# Tuning a minibinder against an HTH hxlR-type protein

The target is an HTH hxlR-type domain-containing protein.

Target sequence: MTTEQSARPALRLPPLHPDGEGAASCSTDNPASRVIREILSRVGDKWSLLVIGLLHDGPLRFTEIQRRVDGISHRMLTQTLRSLQRDGLVSRTSYAEIPPRVEYAVTPLGRSLSEPAIALAAWAAEHHRTILDARAEFDGDEA

Starting binder sequence: MERTEEERYLALLGLVAQALFGMPSEAVNAMAEPPKSEEERRRLVREAREYLARMRREFGGFFDLMAEYVRRELARRR

The two are predicted to dock like this:
Amino acid sequence: MTTEQSARPALRLPPLHPDGEGAASCSTDNPASRVIREILSRVGDKWSLLVIGLLHDGPLRFTEIQRRVDGISHRMLTQTLRSLQRDGLVSRTSYAEIPPRVEYAVTPLGRSLSEPAIALAAWAAEHHRTILDARAEFDGDEA
Amino acid sequence: MERTEEERYLALLGLVAQALFGMPSEAVNAMAEPPKSEEERRRLVREAREYLARMRREFGGFFDLMAEYVRRELARRR
Repeated sequence: MTTEQSARPALRLPPLHPDGEGAASCSTDNPASRVIREILSRVGDKWSLLVIGLLHDGPLRFTEIQRRVDGISHRMLTQTLRSLQRDGLVSRTSYAEIPPRVEYAVTPLGRSLSEPAIALAAWAAEHHRTILDARAEFDGDEA
Repeated sequence: MERTEEERYLALLGLVAQALFGMPSEAVNAMAEPPKSEEERRRLVREAREYLARMRREFGGFFDLMAEYVRRELARRR
């Protein structure tokens, strides 16, 4: 736990022992690095991008989102919306009506994620044949 | 048979739309390979356009953002 153990270069093996101190920990264990990794994961999450996309044109209720995202379960949509809210990408508003009306909307931050996500999808689509060929070669060698 | 600019656009846009929206299209998948005849080419283009028109109706502004990005990428490569 003497995280002082030097720069955390990728070349350092995990200690055969435990006791780092001080300092420099594994640099990937700071809040900014965690956020970056988590947002990169969000871009690859099938349900999250679909939900953000549907909300692009305005707020929707839970059941409206569920109806339009083919195959999503109530539990999965609940979890997806909570995650997006926690990241500040989607907001939930409850209107004082009887019964209460609840709507979800994409935030400006969530809207700004659309272009990076589209860019990654486009890159993948452009190169998909090359990737499939590489996978086939790898899989043949694994046999 | 070489693909026209429109066919390249439809193929790329279709693949991106399938990945982002999760709704498959046989025509988009078939356009990953060269068409076997001019009749097949026309049919695949028509069906891909129909699929994309449906995706635009379902996803609205998000679709438009995606389509604009793909158009810019193909134009940049000319």

However plausible they look, the structures and binding effects described here are computed, not measured.

## The binder's first and third helices

Trial 1 makes two replacements, L to F at position 20 and M to W at position 66. The predicted verdict is an impaired binder relative to the reference, the best design so far, which for now is the starting sequence. Binder L20, in helix 1, rests against target A121, and binder M66, in helix 3, against target I118. The variant cannot be placed reliably on the target. The larger rings may not fit, but neither can be blamed alone.

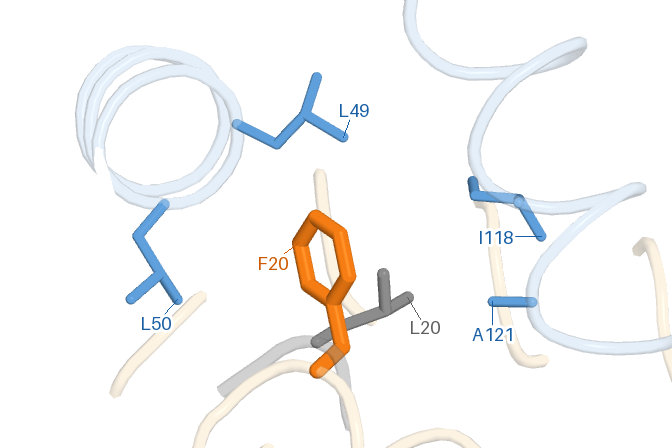
L to F at position 20, with the old side chain gray, the new one orange, and target L49, L50, I118 and A121 blue. Here and below, any dashes link polar atoms that lie close in one sampled model; a bond that most other predictions lack is treated as absent in the text.

Trial 2 is L to V at position 15, in helix 1. Judged against the reference, its predicted hold is looser. Both side chains touch target A125, but binder L12 loses its contact with target E126. Valine is shorter and less suited to helices, so it may subtly shift this stretch.

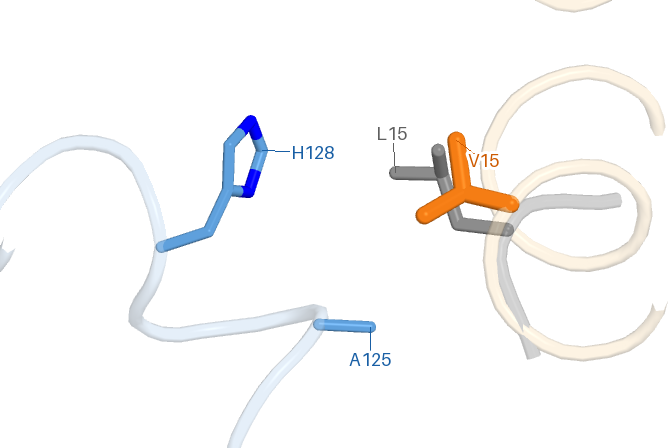
L to V at position 15, beside target A125 and H128.

In trial 3, with E to R at position 58, predicted binding appears unaffected. Binder E58, in helix 3, makes a backbone hydrogen bond with target R68. Arginine bonds to the backbone of that same residue and adds a salt bridge to target D70. The bridge brings no clear benefit, perhaps because water competes for both charges, and E58 stays.

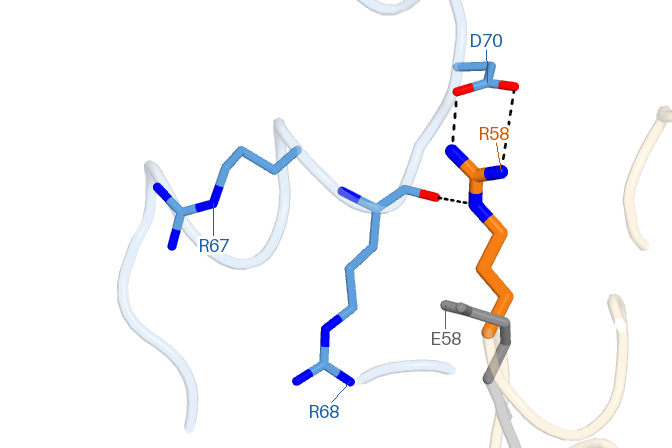
E to R at position 58, with target R67, R68 and D70.

Trial 4 pairs L to Y at position 65 with M to I at position 66, which weakens predicted binding. Both original helix 3 residues lie against target I118, as do their replacements. The tyrosine also reaches target S114 and E115, hydrogen bonding to the latter. Elsewhere, however, binder F21 leaves target L50 and binder F62 leaves target S114. New contacts apparently need not repay the packing they disturb.

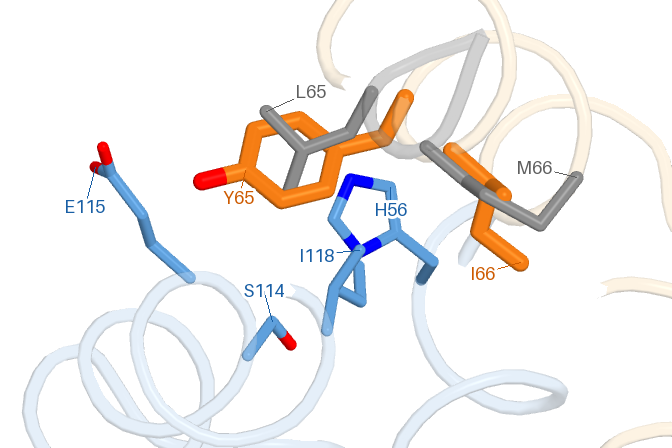
L to Y at position 65 and M to I at position 66, with target H56, S114, E115 and I118.

Trial 5, F to W at position 21 with F to N at position 62, is a large loss for predicted binding. In the reference, binder F21 in helix 1 meets target L50, while binder F62 in helix 3 spans target G53, H56, S114 and I118. No dependable arrangement emerges for the variant. A small, polar asparagine probably cannot fill the ring's place, though the bulkier tryptophan may contribute.

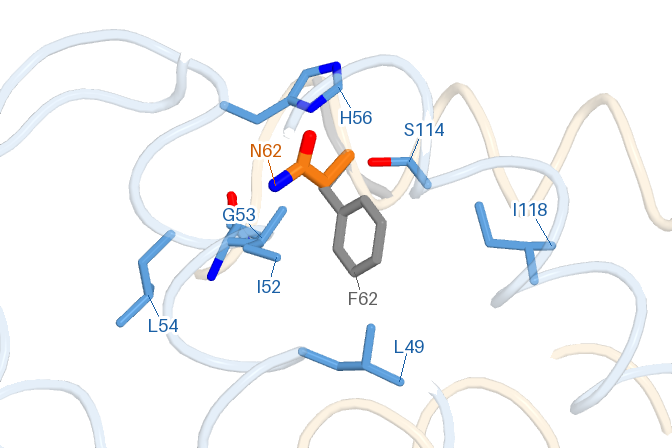
F to N at position 62, laid onto the reference's pose, with target residues including G53, H56, S114 and I118.

## Helix 1 and the loop positions

Trial 6 introduces L to Q at position 12 and keeps predicted affinity about level. This helix 1 leucine touches target A125 and E126, whereas glutamine keeps only A125. The position seems to tolerate a polar side chain, but the reference does not change.

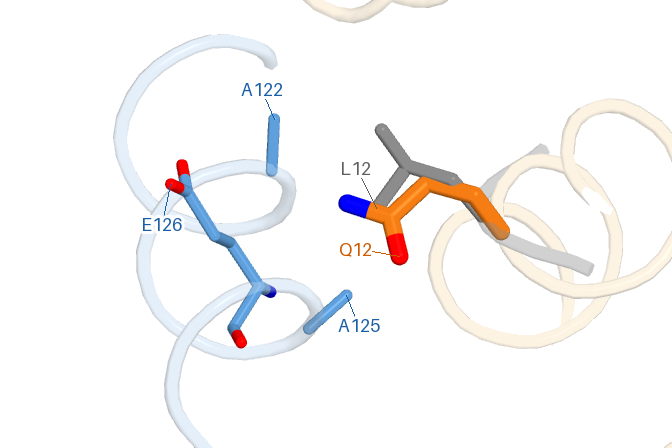
L to Q at position 12, near target A122, A125 and E126.

For trial 7, V to Y at position 16, the computed verdict is an impaired binder. The valine, in helix 1, sits against target A121 and A122; tyrosine meets A122 and A125 instead. Binder L12 loses target A125 and E126, binder Y69 loses target A122, and binder E73 comes near the like charge of target E126. Alanines let helices approach closely, so a large ring plausibly pushes its neighbours out of place.

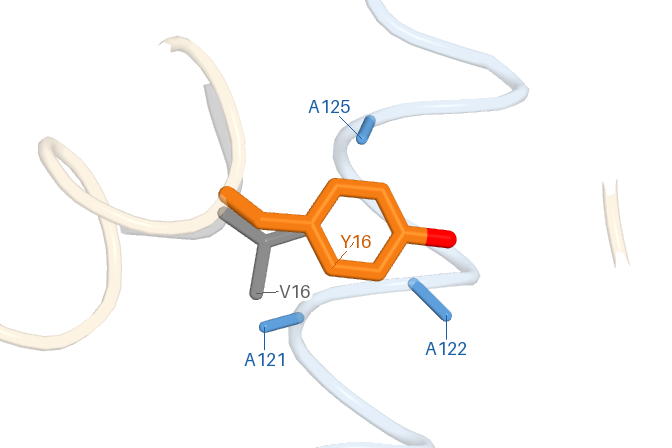
V to Y at position 16, facing target A121, A122 and A125.

Trial 8 is M to V at position 23, and the modelled hold is neither firmer nor looser. This loop methionine only grazes target R68, and valine makes no lasting contact. There is seemingly little to lose here, and the reference stands.

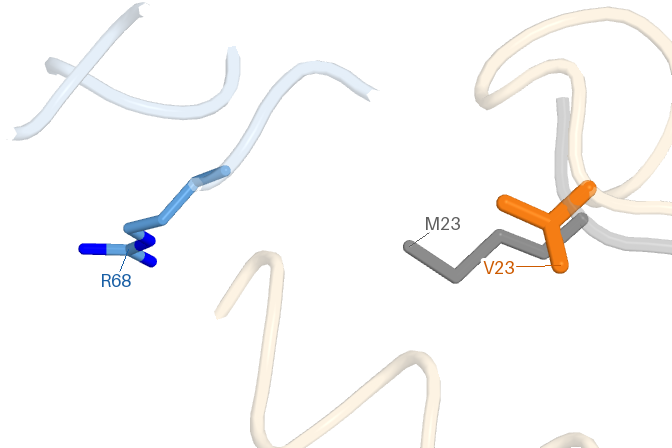
M to V at position 23, with target R68.

With E to D at position 33 in trial 9, computed binding appears unaffected. The loop glutamate forms a salt bridge with target R129, which the shorter aspartate scarcely reaches. That bridge therefore seems to contribute little, although E33 is retained.

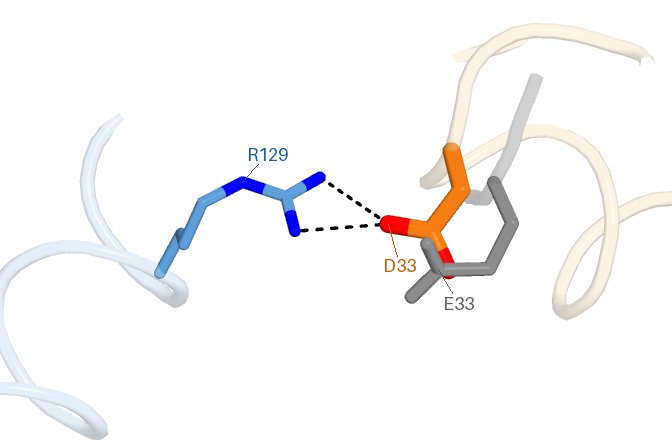
E to D at position 33, with target R129.

## Around target I118 and the nearby alanines

Trial 10 combines G to K at position 60 with Y to H at position 69, and strengthens predicted binding. Both positions are in helix 3. Where glycine only brushes target D57, lysine makes a backbone hydrogen bond with it. Histidine keeps the tyrosine's contacts with target I118 and A119 but gives up A122, and binder L65 eases away from target I118. Replacing flexible glycine may steady the helix, and the smaller ring may fit more easily, but their contributions cannot be separated. This variant becomes the reference.

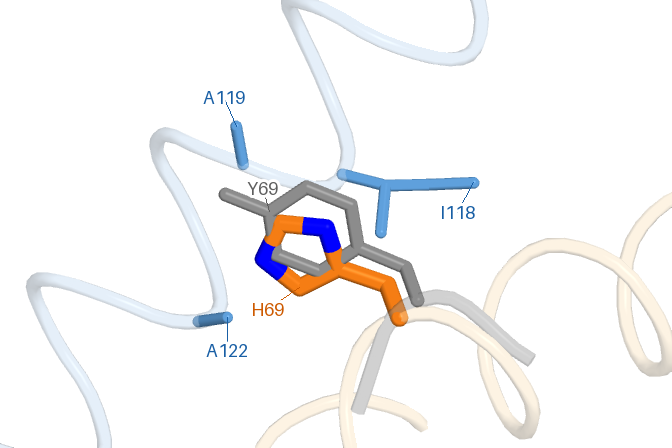
Y to H at position 69, against target I118, A119 and A122.

Trial 11 repeats L to Q at position 12 on the new reference, and is predicted to be binding-neutral. Again the contact with target A125 survives and that with target E126 goes. Seeing this in two backgrounds supports the idea that the position is tolerant. L12 remains.

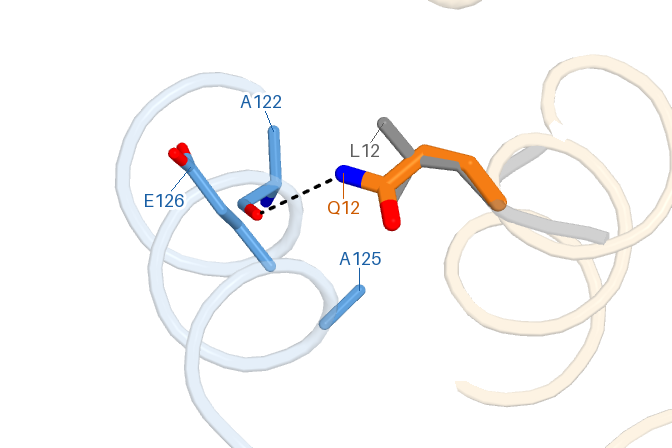
L to Q at position 12, with target A122, A125 and E126.

Introducing V to M at position 16 and F to D at position 62 in trial 12 sharply lowers predicted affinity. Binder V16 normally fits against target A121 and A122, and binder F62 against target G53, H56, S114 and I118; the variant has no trustworthy placement. Burying a charge where a ring sat is generally costly, and methionine may crowd the alanines. Both trials that remove F62 fare very poorly, though each includes a second replacement.

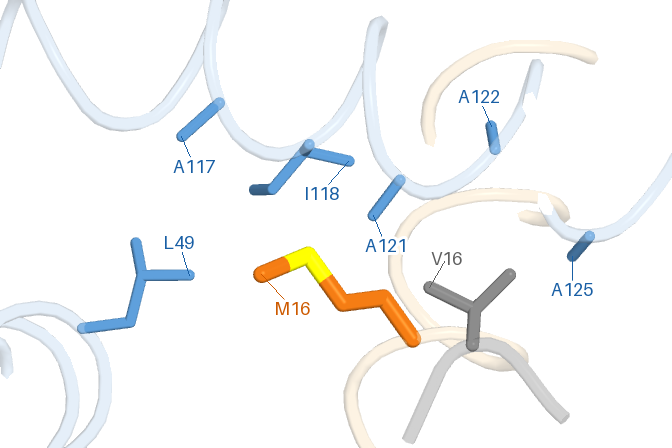
V to M at position 16, with target residues including I118, A121, A122 and A125.

Trial 13 makes L to H at position 65 and H to I at position 69, and the predicted verdict is an impaired binder. Either residue at 65 merely skims target H56, S114, E115 and I118. Isoleucine at 69 keeps target I118 and A119 and adds E115, while binder E73 gains target A122. Against that, binder L20 loses target A121, binder F62 loses target S114, and binder K60 loses its bond to target D57. As in trial 4, local gains seem to come at the expense of the wider fit.

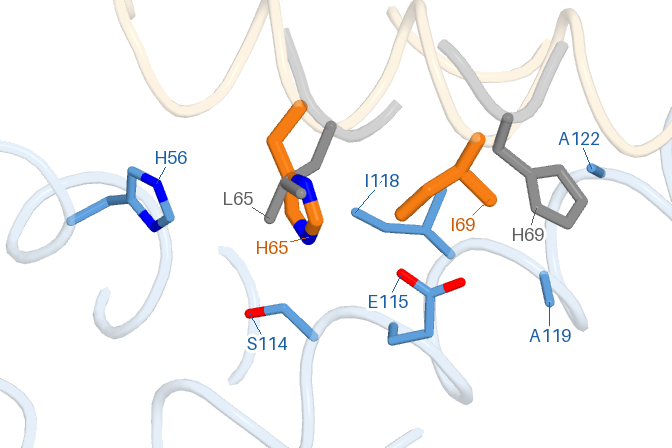
L to H at position 65 and H to I at position 69, with target H56, S114, E115, I118, A119 and A122.

## Helix 3 opposite target E115 to E126

Trial 14 is E to R at position 73. Judged against the reference, its predicted hold is firmer. The glutamate, in helix 3, sits near target E126, placing two negative charges together. Arginine forms a salt bridge with that residue and lies against target A122, W123 and E126. The likely lesson is that one long, positive side chain can relieve repulsion, pair a charge and cover surface at once. R73 is carried into the reference.

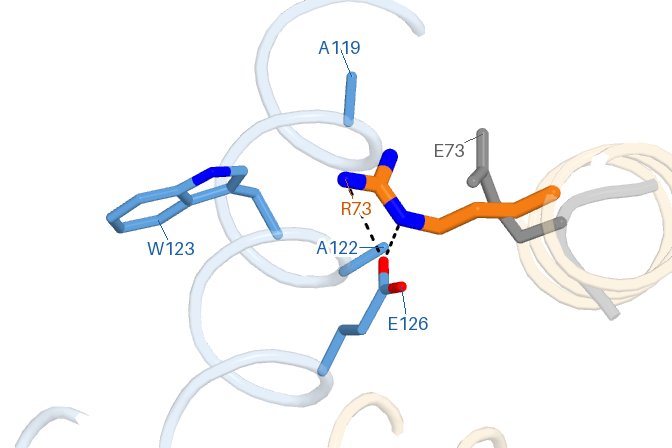
E to R at position 73, with target A119, A122, W123 and E126.

In trial 15, with R to A at position 73, predicted binding appears greatly diminished. Alanine still touches target E126 but loses the salt bridge and the contacts with target A122 and W123. Binder V16 also parts from target A121 and A122, and binder L12 from target E126. Binder R76 now bridges to target E126, and binder L65 gains target S114 and E115, without making up the loss. This suggests that R73 supplies fit as well as charge.

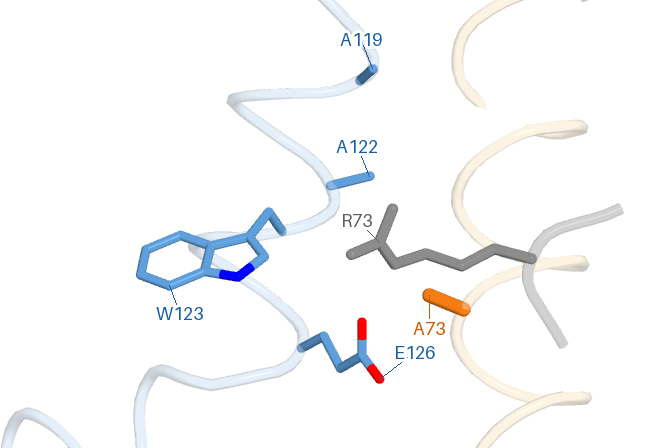
R to A at position 73, with target A119, A122, W123 and E126.

Trial 16 reverses earlier replacements, with K to G at position 60 and H to Y at position 69, and weakens modelled binding. Glycine loses the backbone hydrogen bond to target D57. In the current reference, binder H69 hydrogen bonds to target E115; tyrosine covers target E115, I118, A119 and A122 but lacks that bond. Binder R72 also loses its salt bridge to target E115, and binder R73 its packing against target W123 and E126. The K60 and H69 pair is thus favored a second time, still without either being isolated.

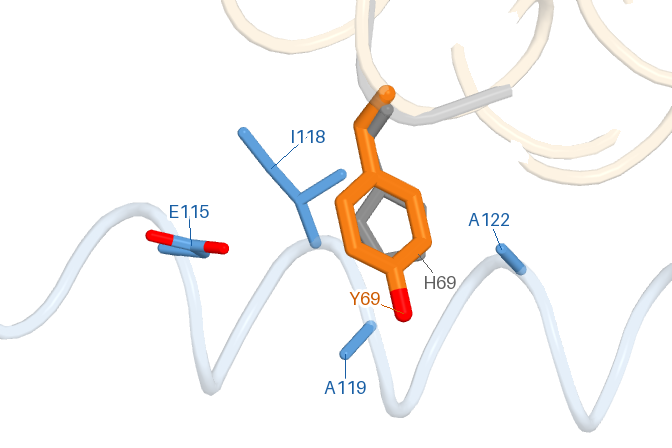
H to Y at position 69, with target E115, I118, A119 and A122.

## The patches at target L50 and E126

Trial 17, F to D at position 59, is a large loss for computed binding. This helix 3 phenylalanine covers target L50 and L54. Aspartate instead touches target H56 and sits close to the negative target D57, while the bridge from binder R72 to target E115 disappears. As a lone replacement, it gives clear evidence about this position: abandoning the leucines and adding repulsion probably both hurt.

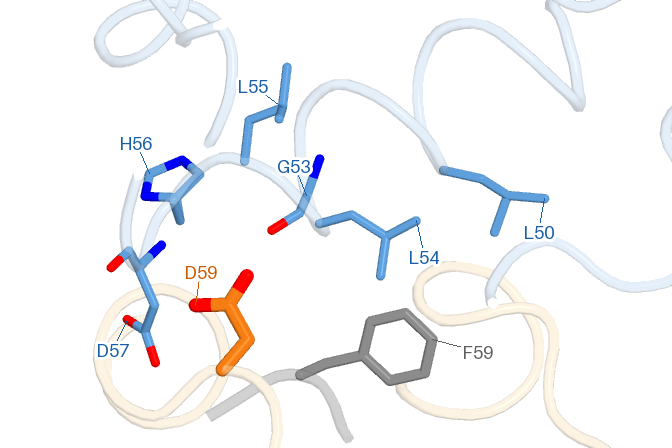
F to D at position 59, with target residues including L50, L54, H56 and D57.

Trial 18 introduces L to R at position 12 and R to L at position 73, lowering predicted affinity. Arginine at 12 preserves the contacts with target A125 and E126. Leucine at 73 hardly reaches target A122 and E126 and cannot form a salt bridge, and binder H69 loses its bond to target E115. Given trial 15, position 73 is the likelier cause, although position 12 may share in it.

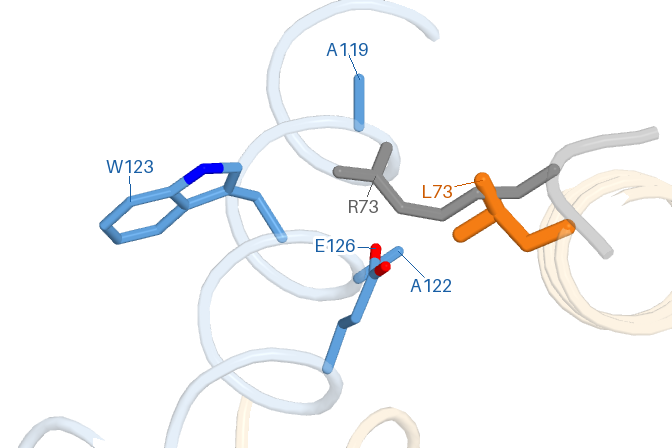
R to L at position 73, with target A119, A122, W123 and E126.

For trial 19, F to L at position 21, the predicted verdict is an improved binder. Both side chains reach from helix 1 to target L50, so the contacts do not explain the gain. Leucine may simply settle more comfortably there than a ring does. The replacement is kept.

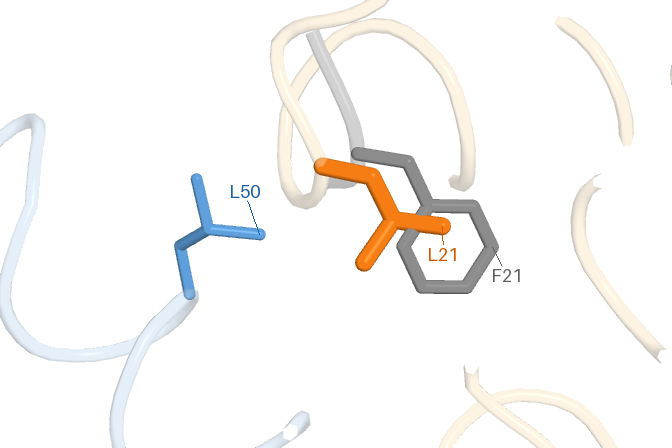
F to L at position 21, beside target L50.

## The interface as a whole

The best design comes from trial 19 and is predicted to bind far better than the start, with a confidently modelled interface. It carries F to L at position 21, G to K at position 60, Y to H at position 69 and E to R at position 73.

Final binder sequence: MERTEEERYLALLGLVAQALLGMPSEAVNAMAEPPKSEEERRRLVREAREYLARMRREFKGFFDLMAEHVRRRLARRR

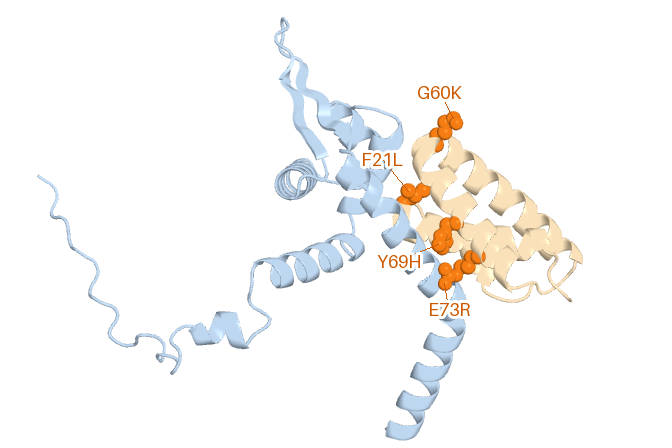
The final complex, with the target pale blue, the binder pale orange, and side chains that differ from the start as orange spheres.

The predictions favor a hydrophobic centre with well-matched sizes. Binder F59 covers target L50 and L54, binder F62 spans target G53, H56, S114 and I118, and binder M66 also meets target I118. On helix 1, they favor leucine over valine at 15, compact valine at 16 against the target's alanines, and leucine over phenylalanine at 21, with L20 lying on target I118 and A121.

Around that centre, they favor partners for the target's acidic residues. The clearest is arginine at 73, which pairs with target E126 while lying against target A122 and W123. Binder K60 and H69 are favored together, and binder R72 and R77 bridge to target E115 and E126, respectively. Binder positions 12, 23, 33 and 58 tolerate the replacements tried.

The predictions argue against an acidic residue at 59, a short or acidic one at 73, a bulky ring at 16 and, less directly, a small polar residue at 62. They also disfavor replacements that win contacts in one spot while loosening the hydrophobic centre.